# Fitting a nanobody to a response regulator domain

How do you grip a surface where greasy side chains sit among charged ones? That is the problem posed by this site on a response regulatory domain-containing protein from Ignavibacteria. Across its helices and loops, leucine, alanine and isoleucine mingle with acids and amides, and covering a polar group means taking away its water.

Our binder is a nanobody. Every structure here is a model, and every binding outcome is a prediction drawn from such models.

Target: MEAKPKILVLEDDDIIKQVYRALFTKTSEFDLVFCKNDTEIQEELAKNHFDLFLIDLGLGQGKDGVEIIRDLRQIEEYRTTPIMVITAYTTMKDERDCLIAGATKFIRKPFDNNKIRNEIKNLTANIS

Starting nanobody: QVQLVESGGALVQPGGSLRLSCAASGFTISISVMRWYRQAPGKEREWVAGMATYYNITSYEDSVKGRFTISRDDARNTVYLQMNSLKPEDTAVYYCNVRIRGEYWGQGTQVTVSS

Predicted complex (target, then binder):
């Protein structure tokens, strides 16, 4: 993709969506597409190509996140695409299960905005 | 090697129907995202419909929703676009697309809707 990278963001809270939008306001470096659930992810995949997935999980959603990640990795288009998991709470088992399912990076909330921006830039630097 | 071959394009009257085929080789469509695009003369190529086949989920551009249906035949490794209630503005070359560590396009098939 020669256009700016497109990022799919799983998040259903309007305030949190604005936090993610604010991370990139100064440069408009990325196209963000927000999905509130797995069904919306599936519909977006039929239309758009994504260069990174940002999976923002709430408390106790680790199992749903693992399933979403595992399913994404079954799709040839996304076999190696970066998947970042961001969550307020995690056990070591939740983190391990996400990584085994195919997550690229696991980040706990609260997070430093600069850290998230830098990780996204690093993970998308090799988009071609 | 990945290859996509579209067929089925024709001249049809407004209100008519046409079924396009995209025969795929070099990969398995059941784990791919298969998309149809079209390009009218002098215009940019635009997305028309897609199928995330692993999920069995389809999506359509607004102007074709309700008139076009994307489907598949895994045994033939082929994706179809059923186009009903065709309008002159549907006139375009139709392309099949897949991304597998690179973007691949077919050669296209011409659809012309004219009285």
């Amino acid at each position: 993709m020669e256009a700016k990278p497109k990022i799919l963001v799983l998040e259903d809270d309007d305030i949190i969506k604005q936090v993610y939008r604010a991370l990139f306001t100064k440069t408009s470096e990325f196209d963000l597409v927000f999905c509130k659930n797995d069904t919306e992810i599936q519909e977006e995949l039929a239309k758009n190509h994504f260069d990174l997935f940002l999976i923002d999980l709430g408390l106790g959603q680790g199992k749903d996140g693992v399933e979403i990640i595992r399913d994404l990795r079954q799709i040839e288009e996304y076999r190696t695409t970066p998947i970042m998991v961001i969550t307020a709470y995690t056990t070591m088992k939740d983190e391990r299960d996400c990584l085994i399912a195919g997550a690229t990076k696991f980040i706990r909330k609260p997070f430093d905005n600069n850290k998230i921006r830098n990780e996204i830039k690093n993970l998308t630097a090799n988009i071609s | 090697q990945v290859q996509l071959v579209e067929s089925g394009g024709a001249l049809v009257q407004p209100g008519g129907s046409l079924r396009l085929s995209c025969a795929a080789s070099g990969f398995t469509i059941s784990i791919s995202v298969m998309r149809w695009y079209r390009q009218a003369p002098g215009k940019e190529r635009e997305w028309v419909a897609g199928m995330a086949t692993y999920y069995n989920i389809t999506s359509y551009e607004d102007s074709v929703k309700g008139r076009f249906t994307i489907s598949r035949d895994d045994a033939r490794n082929t994706v179809y676009l059923q186009m009903n209630s065709l309008k002159p503005e549907d006139t375009a070359v139709y392309y099949c697309n897949v991304r597998i560590r690179g973007e691949y396009w077919g050669q296209g098939t011409q659809v012309t809707v004219s009285s």

Residues are numbered straight along each chain, without an antibody numbering scheme. Swaps are always in the binder, whose binding loops are CDR1, CDR2 and CDR3. Each variant is built on the best design so far and compared with it.

1. A52P and I57V both change CDR2, where A52 rests on target A46 and I57 on target Q42 and E43. Could the pair cost the binder some of its grip? Prediction: yes, the grip loosens sharply. No reliable bound arrangement emerges. Proline may strain the loop and valine may reach less far, but their effects can't be separated. The starting design stays.

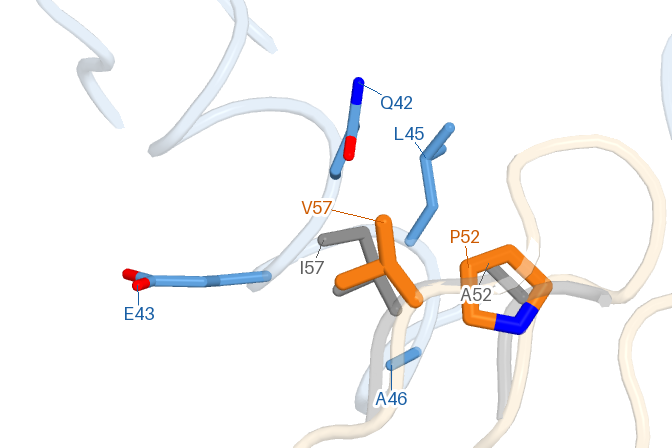
A52P and I57V near Q42, E43, L45 and A46, with old side chains in gray, new ones in orange and target residues in blue. The close-ups each come from a single predicted structure, whose polar contacts are dashed; the text counts only contacts that most of the models share.

2. A52L alone enlarges the alanine that touches target A46. Does it damage the interface? Prediction: no, it likely benefits binding. L52 reaches target Q42 and L45 as well as A46, and the binder's framework residue W47 gains a hydrogen bond to the A46 backbone. Binder Y54 loses contact with target D71, but better coverage of a nonpolar patch plausibly outweighs that. A52L is carried forward.

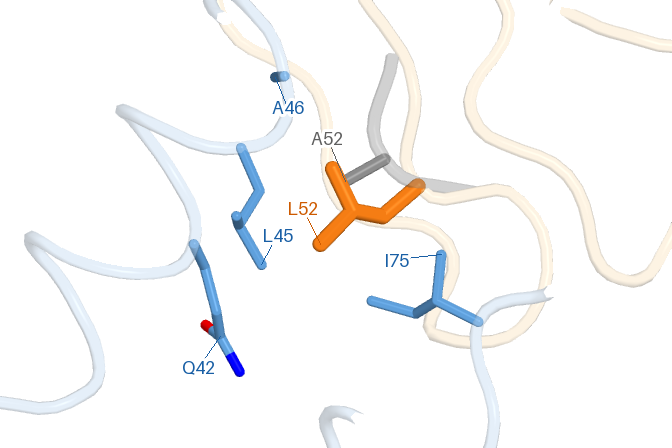
A52L beside target Q42, L45, A46 and I75.

3. Y55F removes the hydroxyl from a CDR2 tyrosine that hydrogen-bonds to target D71, both side chain and backbone, and lies against D71 and I75. Is it worth synthesizing for tighter binding? Prediction: yes, likely worth it. F55 gives up the hydrogen bonds, keeps the packing and adds target Q74. Perhaps those bonds never repaid the cost of pulling the hydroxyl out of water. Y55F is kept.

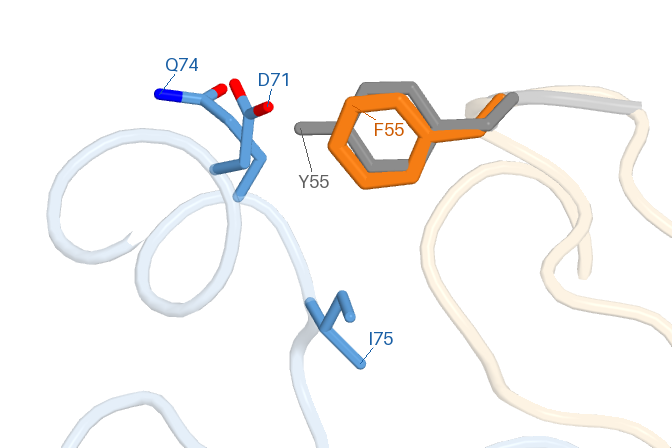
Y55F with target D71, Q74 and I75.

4. R35I and L52H come together. In CDR1, R35 hydrogen-bonds to the target backbone from L45 through N48 and forms a salt bridge with E77, while L52 leans on target Q42 and L45. Does the pair raise, lower or preserve binding? Prediction: it lowers it greatly. The model finds no convincing complex. Isoleucine cannot make arginine's polar bonds, and histidine brings polarity to a greasy spot, so either could be responsible. Neither is kept.

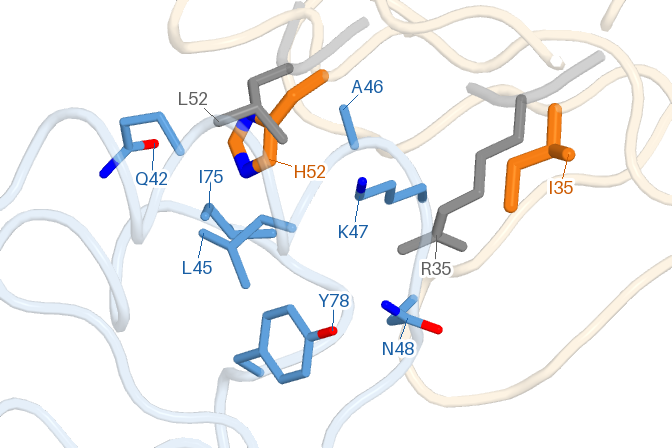
R35I and L52H with target residues including Q42, L45, A46, K47 and N48.

5. R99P replaces a CDR3 arginine that lies against target H49 and E77. What should it do to binding strength, if anything? Prediction: probably weaken it a great deal. P99 still touches E77 but loses H49. Giving up a positive charge beside an acid, or constraining the loop with proline, could explain the drop. R99 stays.

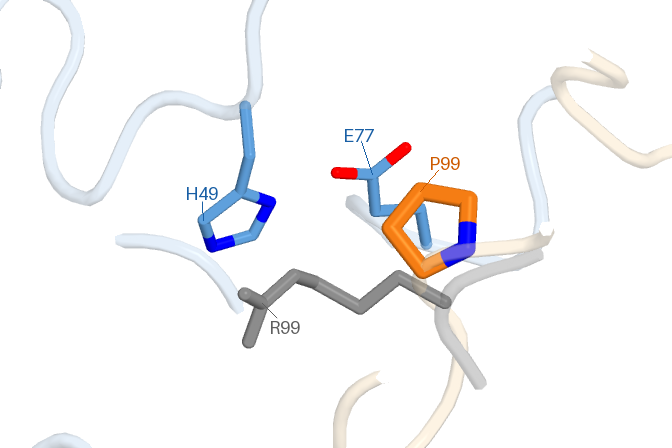
R99P next to target H49 and E77.

6. R35V changes only the arginine that ties the target's L45 to N48 backbone and E77 to CDR1. Does it make a better binder? Prediction: no, a far worse one. The binder has no dependable placement on the target. This time the swap stands alone, so the loss traces to position 35. A short hydrocarbon presumably leaves the backbone carbonyls and the acid without their partner. R35 stays.

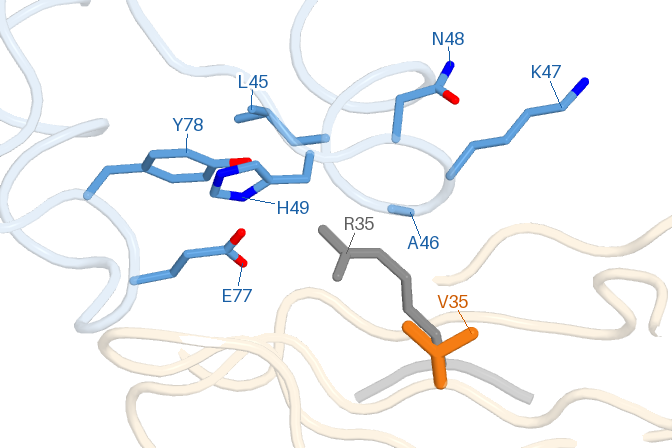
R35V with the target's L45 to H49 stretch, E77 and Y78.

7. V33N puts an amide in place of a CDR1 valine that only grazes target L45, A46, I75 and E77. Could it cost some grip? Prediction: yes, the grip loosens badly. N33 does form hydrogen bonds, to the L45 backbone and to E77, but a polar group probably sits poorly so close to leucine and isoleucine. New bonds need not add up to a gain, and the swap is dropped.

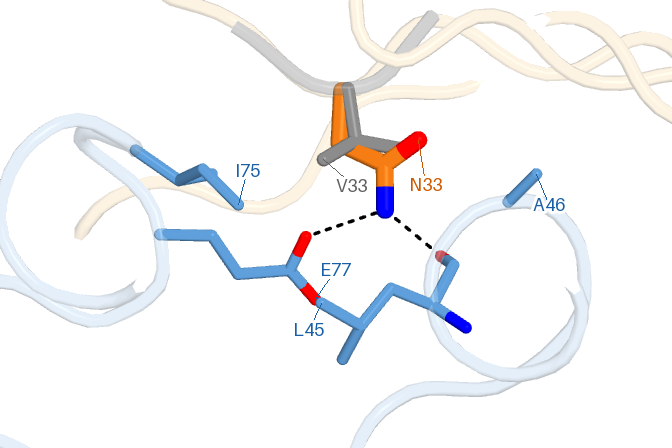
V33N among target L45, A46, I75 and E77.

8. I31L, G50W, S59Q and R99G span all three loops. I31 touches target E76 and shares a backbone hydrogen bond with it. G50 skims target A46, S59 skims E43 and A46, and R99 meets H49 and E77. Does this set damage the interface? Prediction: yes, binding likely suffers severely. No trustworthy complex forms in the model. Tryptophan may crowd a space that held only glycine, and R99 loses its side chain, but no single culprit can be named. All four are discarded.

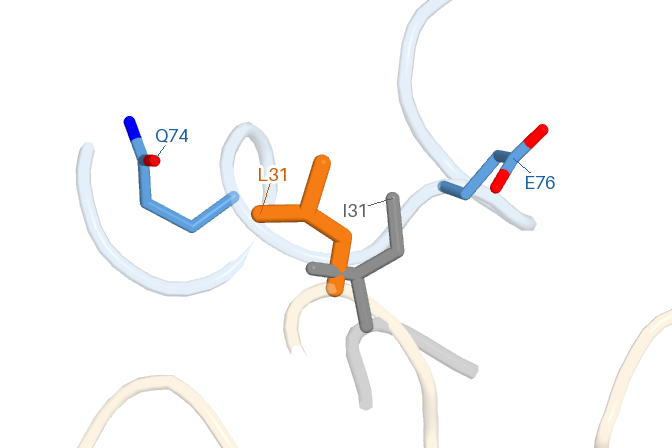
I31L near target Q74 and E76.

9. V33M and L52M place methionines around target L45, which V33 brushes and L52 presses against, along with Q42. Is this variant worth making for tighter binding? Prediction: no, it probably binds much worse. The model cannot settle on a bound position. Both new residues are nonpolar, so greasiness alone seems insufficient, and length or flexibility may matter at one or both sites. Neither is kept.

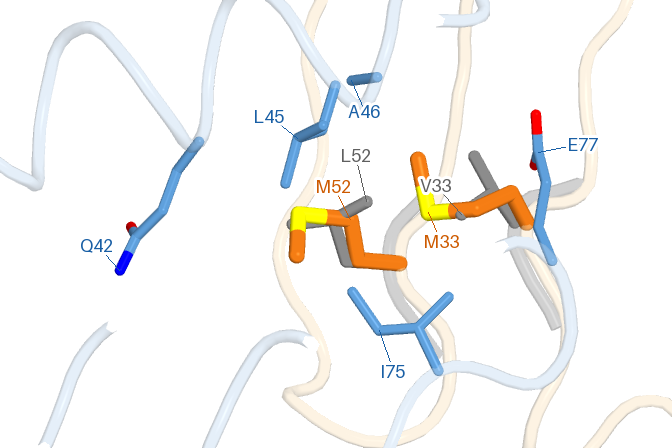
V33M and L52M with target Q42, L45, A46, I75 and E77.

10. The next variant combines V33I, L52A, F55Y and I57Y. V33 sits loosely near target L45 and I75, L52 covers Q42 and L45, F55 meets D71, Q74 and I75, and I57 touches Q42. Is binding raised, lowered or preserved? Prediction: lowered, by a wide margin. I33 nestles against target L45, I75 and Y78, and both tyrosines find contacts. However, A52 hardly reaches the target, and binder R35 loses its bond to the K47 backbone. Undoing two earlier gains is a plausible cause, though not an isolated one. The set is dropped.

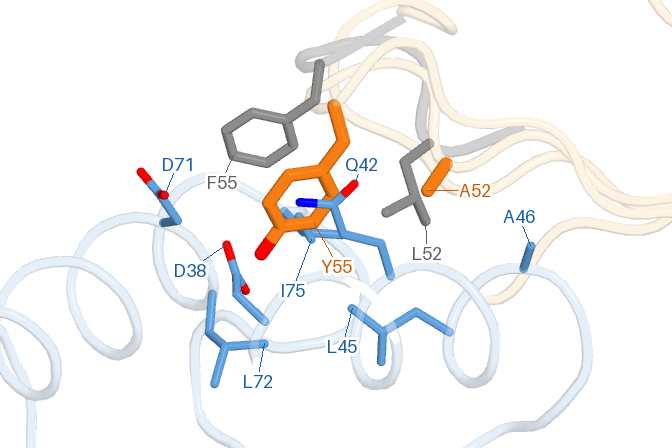
F55Y and L52A with target residues including Q42, L45, A46, D71 and I75.

11. I100L moves the branch point of a CDR3 side chain that rests on target E76. What would you expect it to do to binding? Prediction: probably nothing. L100 makes the same contact, suggesting that this spot accepts either shape. I100 stays.

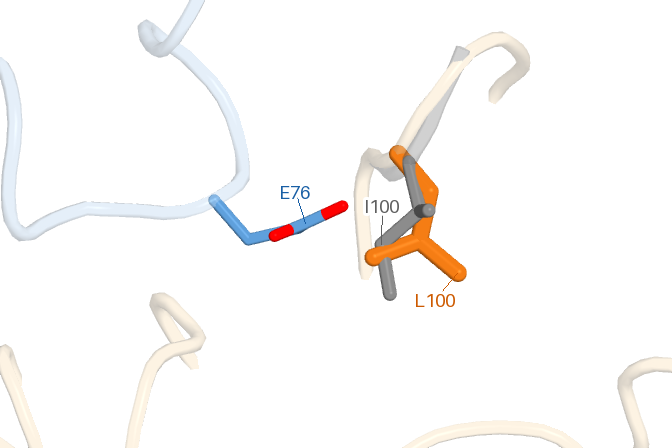
I100L beside target E76.

12. V33I is now paired with Y54L. V33 has only glancing contact with target L45, A46, I75 and E77, and Y54, in CDR2, lies on target Q74. Do these swaps make a better binder? Prediction: yes, they do. I33 fits against target L45, I75 and Y78, while L54 maintains the Q74 contact and binder F55 lets go of it. Filling the nonpolar nook is an appealing explanation, but neither swap is tested alone, and I33 was also in variant 10. Both are carried forward.

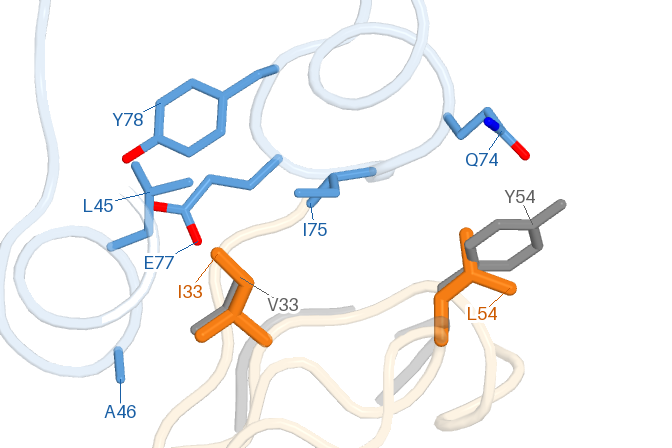
V33I and Y54L with target L45, A46, Q74, I75, E77 and Y78.

13. T28S, I33T, F55Y and N56D arrive together. T28 and N56 have no lasting target contact, I33 touches target L45, I75 and Y78, and F55 touches D71 and I75. Could they loosen the binder's hold? Prediction: yes, considerably. T33 trades its packing for a hydrogen bond to target E77, Y55 bonds to the D71 backbone, and binder W47 loses target A46. S28 and D56 remain unengaged. The result echoes variants 3 and 7, where the less polar option fared better, though the blame can't be divided. None is kept.

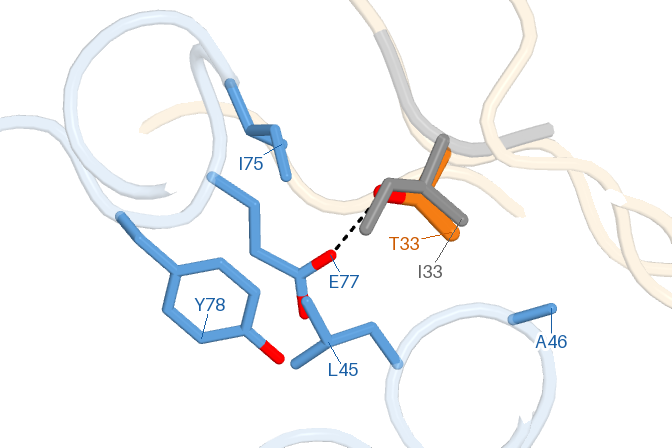
I33T with target L45, A46, I75, E77 and Y78.

14. I57T introduces a hydroxyl where isoleucine touches target Q42. Does that harm the interface? Prediction: no, binding likely holds about level. T57 keeps the contact and adds a hydrogen bond to Q42, which binder F55 now touches too. The new bond may simply offset the lost hydrocarbon. The best design so far is unchanged.

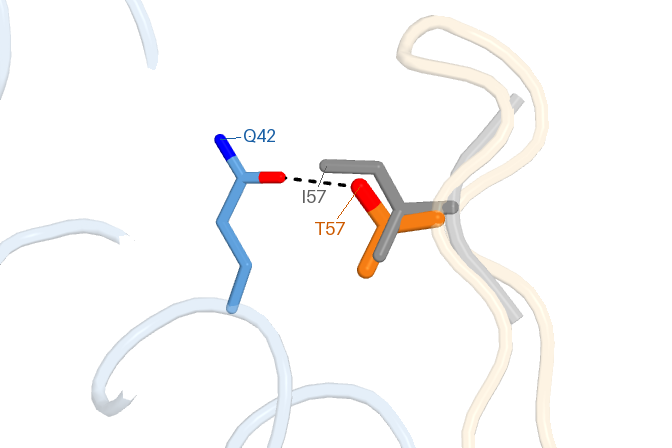
I57T beside target Q42.

15. I33L, R35K, F55Y and S59G make up this variant. I33 meets target L45, I75 and Y78, and F55 meets D71 and I75. R35 bonds to the L45, A46 and N48 backbone and pairs with E77, while S59 just brushes E43 and A46. Is it worth synthesizing for a tighter hold? Prediction: no, it probably binds far worse. Modelling yields no credible complex. Lysine keeps the charge but lacks arginine's broad fan of hydrogen-bond donors, which makes it one suspect among four. The set is discarded.

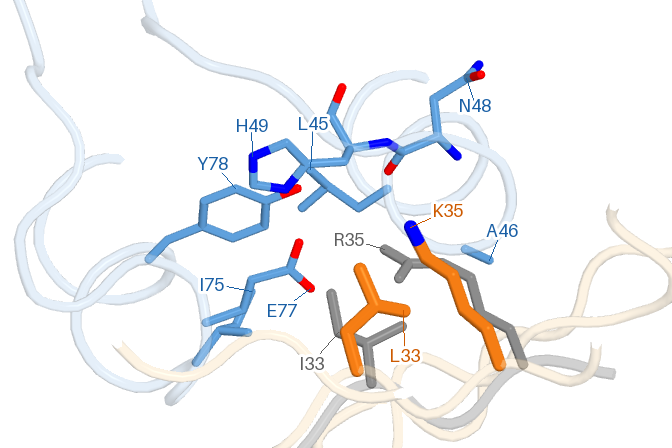
R35K and I33L with target residues including L45, A46, N48, I75 and E77.

16. N56D alone adds a negative charge at a CDR2 position with no regular target contact. Does it raise, lower or preserve binding? Prediction: it preserves it. D56 doesn't engage the target either, so the charge probably stays in water. N56 is retained.

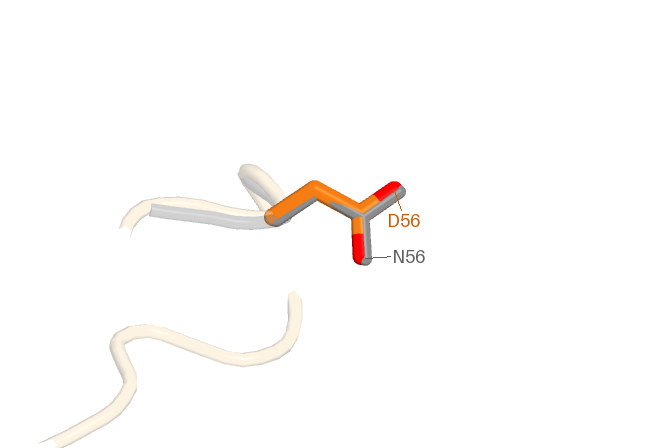
N56D, with no target residue close enough to be drawn.

17. S32N in CDR1, T53V and I57T in CDR2, and G102R in CDR3 are combined. Of the old residues, only I57 consistently touches the target, at Q42. What should this do to binding strength? Prediction: probably strengthen it. N32 gains a hydrogen bond to target E76 and T57 gains one to Q42, while V53 and R102 make no stable contact. Since I57T alone changed little, the E76 bond is a reasonable guess at the cause, though indirect effects of the others remain possible. All four are kept.

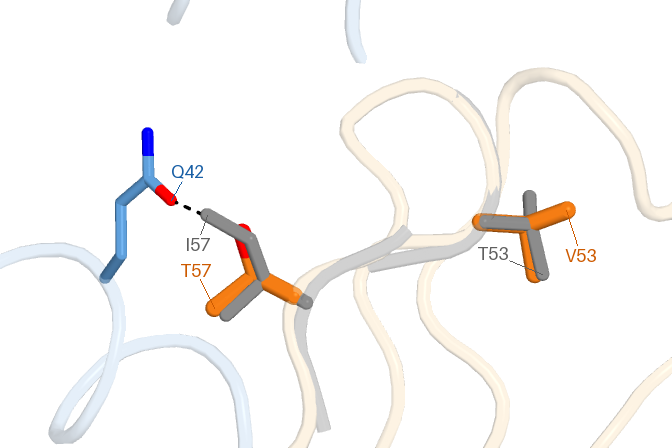
I57T and T53V, with target Q42.

Variant 17 is the best design overall, with a confidently modelled interface and predicted binding far better than the start's. It carries S32N, V33I, A52L, T53V, Y54L, Y55F, I57T and G102R.

Final nanobody: QVQLVESGGALVQPGGSLRLSCAASGFTISINIMRWYRQAPGKEREWVAGMLVLFNTTSYEDSVKGRFTISRDDARNTVYLQMNSLKPEDTAVYYCNVRIRREYWGQGTQVTVSS

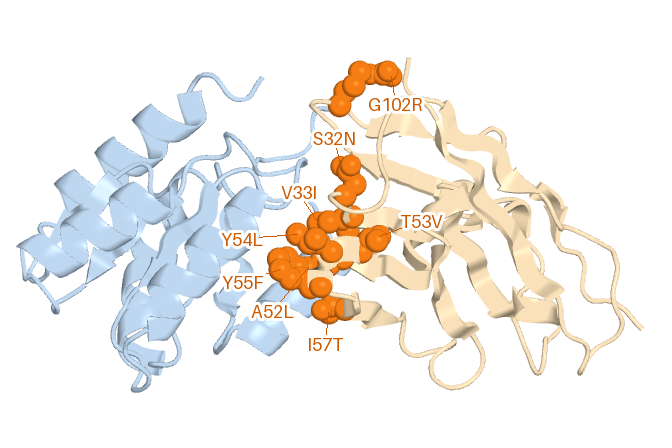
The whole final complex, with the target in pale blue, the binder in pale orange and side chains that differ from the start as orange spheres.

So what does this target want? The predictions favor arginine at binder position 35, bonding to the target backbone around L45 to N48 and pairing with E77. Nearby they favor well-fitted hydrocarbon: leucine at 52 over target L45 and A46, phenylalanine at 55 against D71 and I75, and, on less direct evidence, isoleucine at 33 against L45 and I75. Binder W47, which is never varied, covers target A46 and K47.

Around that core, the predictions favor keeping R99 against target H49 and E77, and the favored design holds target E76 through the backbone of I31 and the amide of N32. There is more freedom at binder position 57 (isoleucine or threonine), 100 (isoleucine or leucine) and 56 (asparagine or aspartate).

They argue against replacing R35 with a small nonpolar residue, putting proline at 99, or adding polar groups at 33 and 55, even where those groups find hydrogen-bond partners.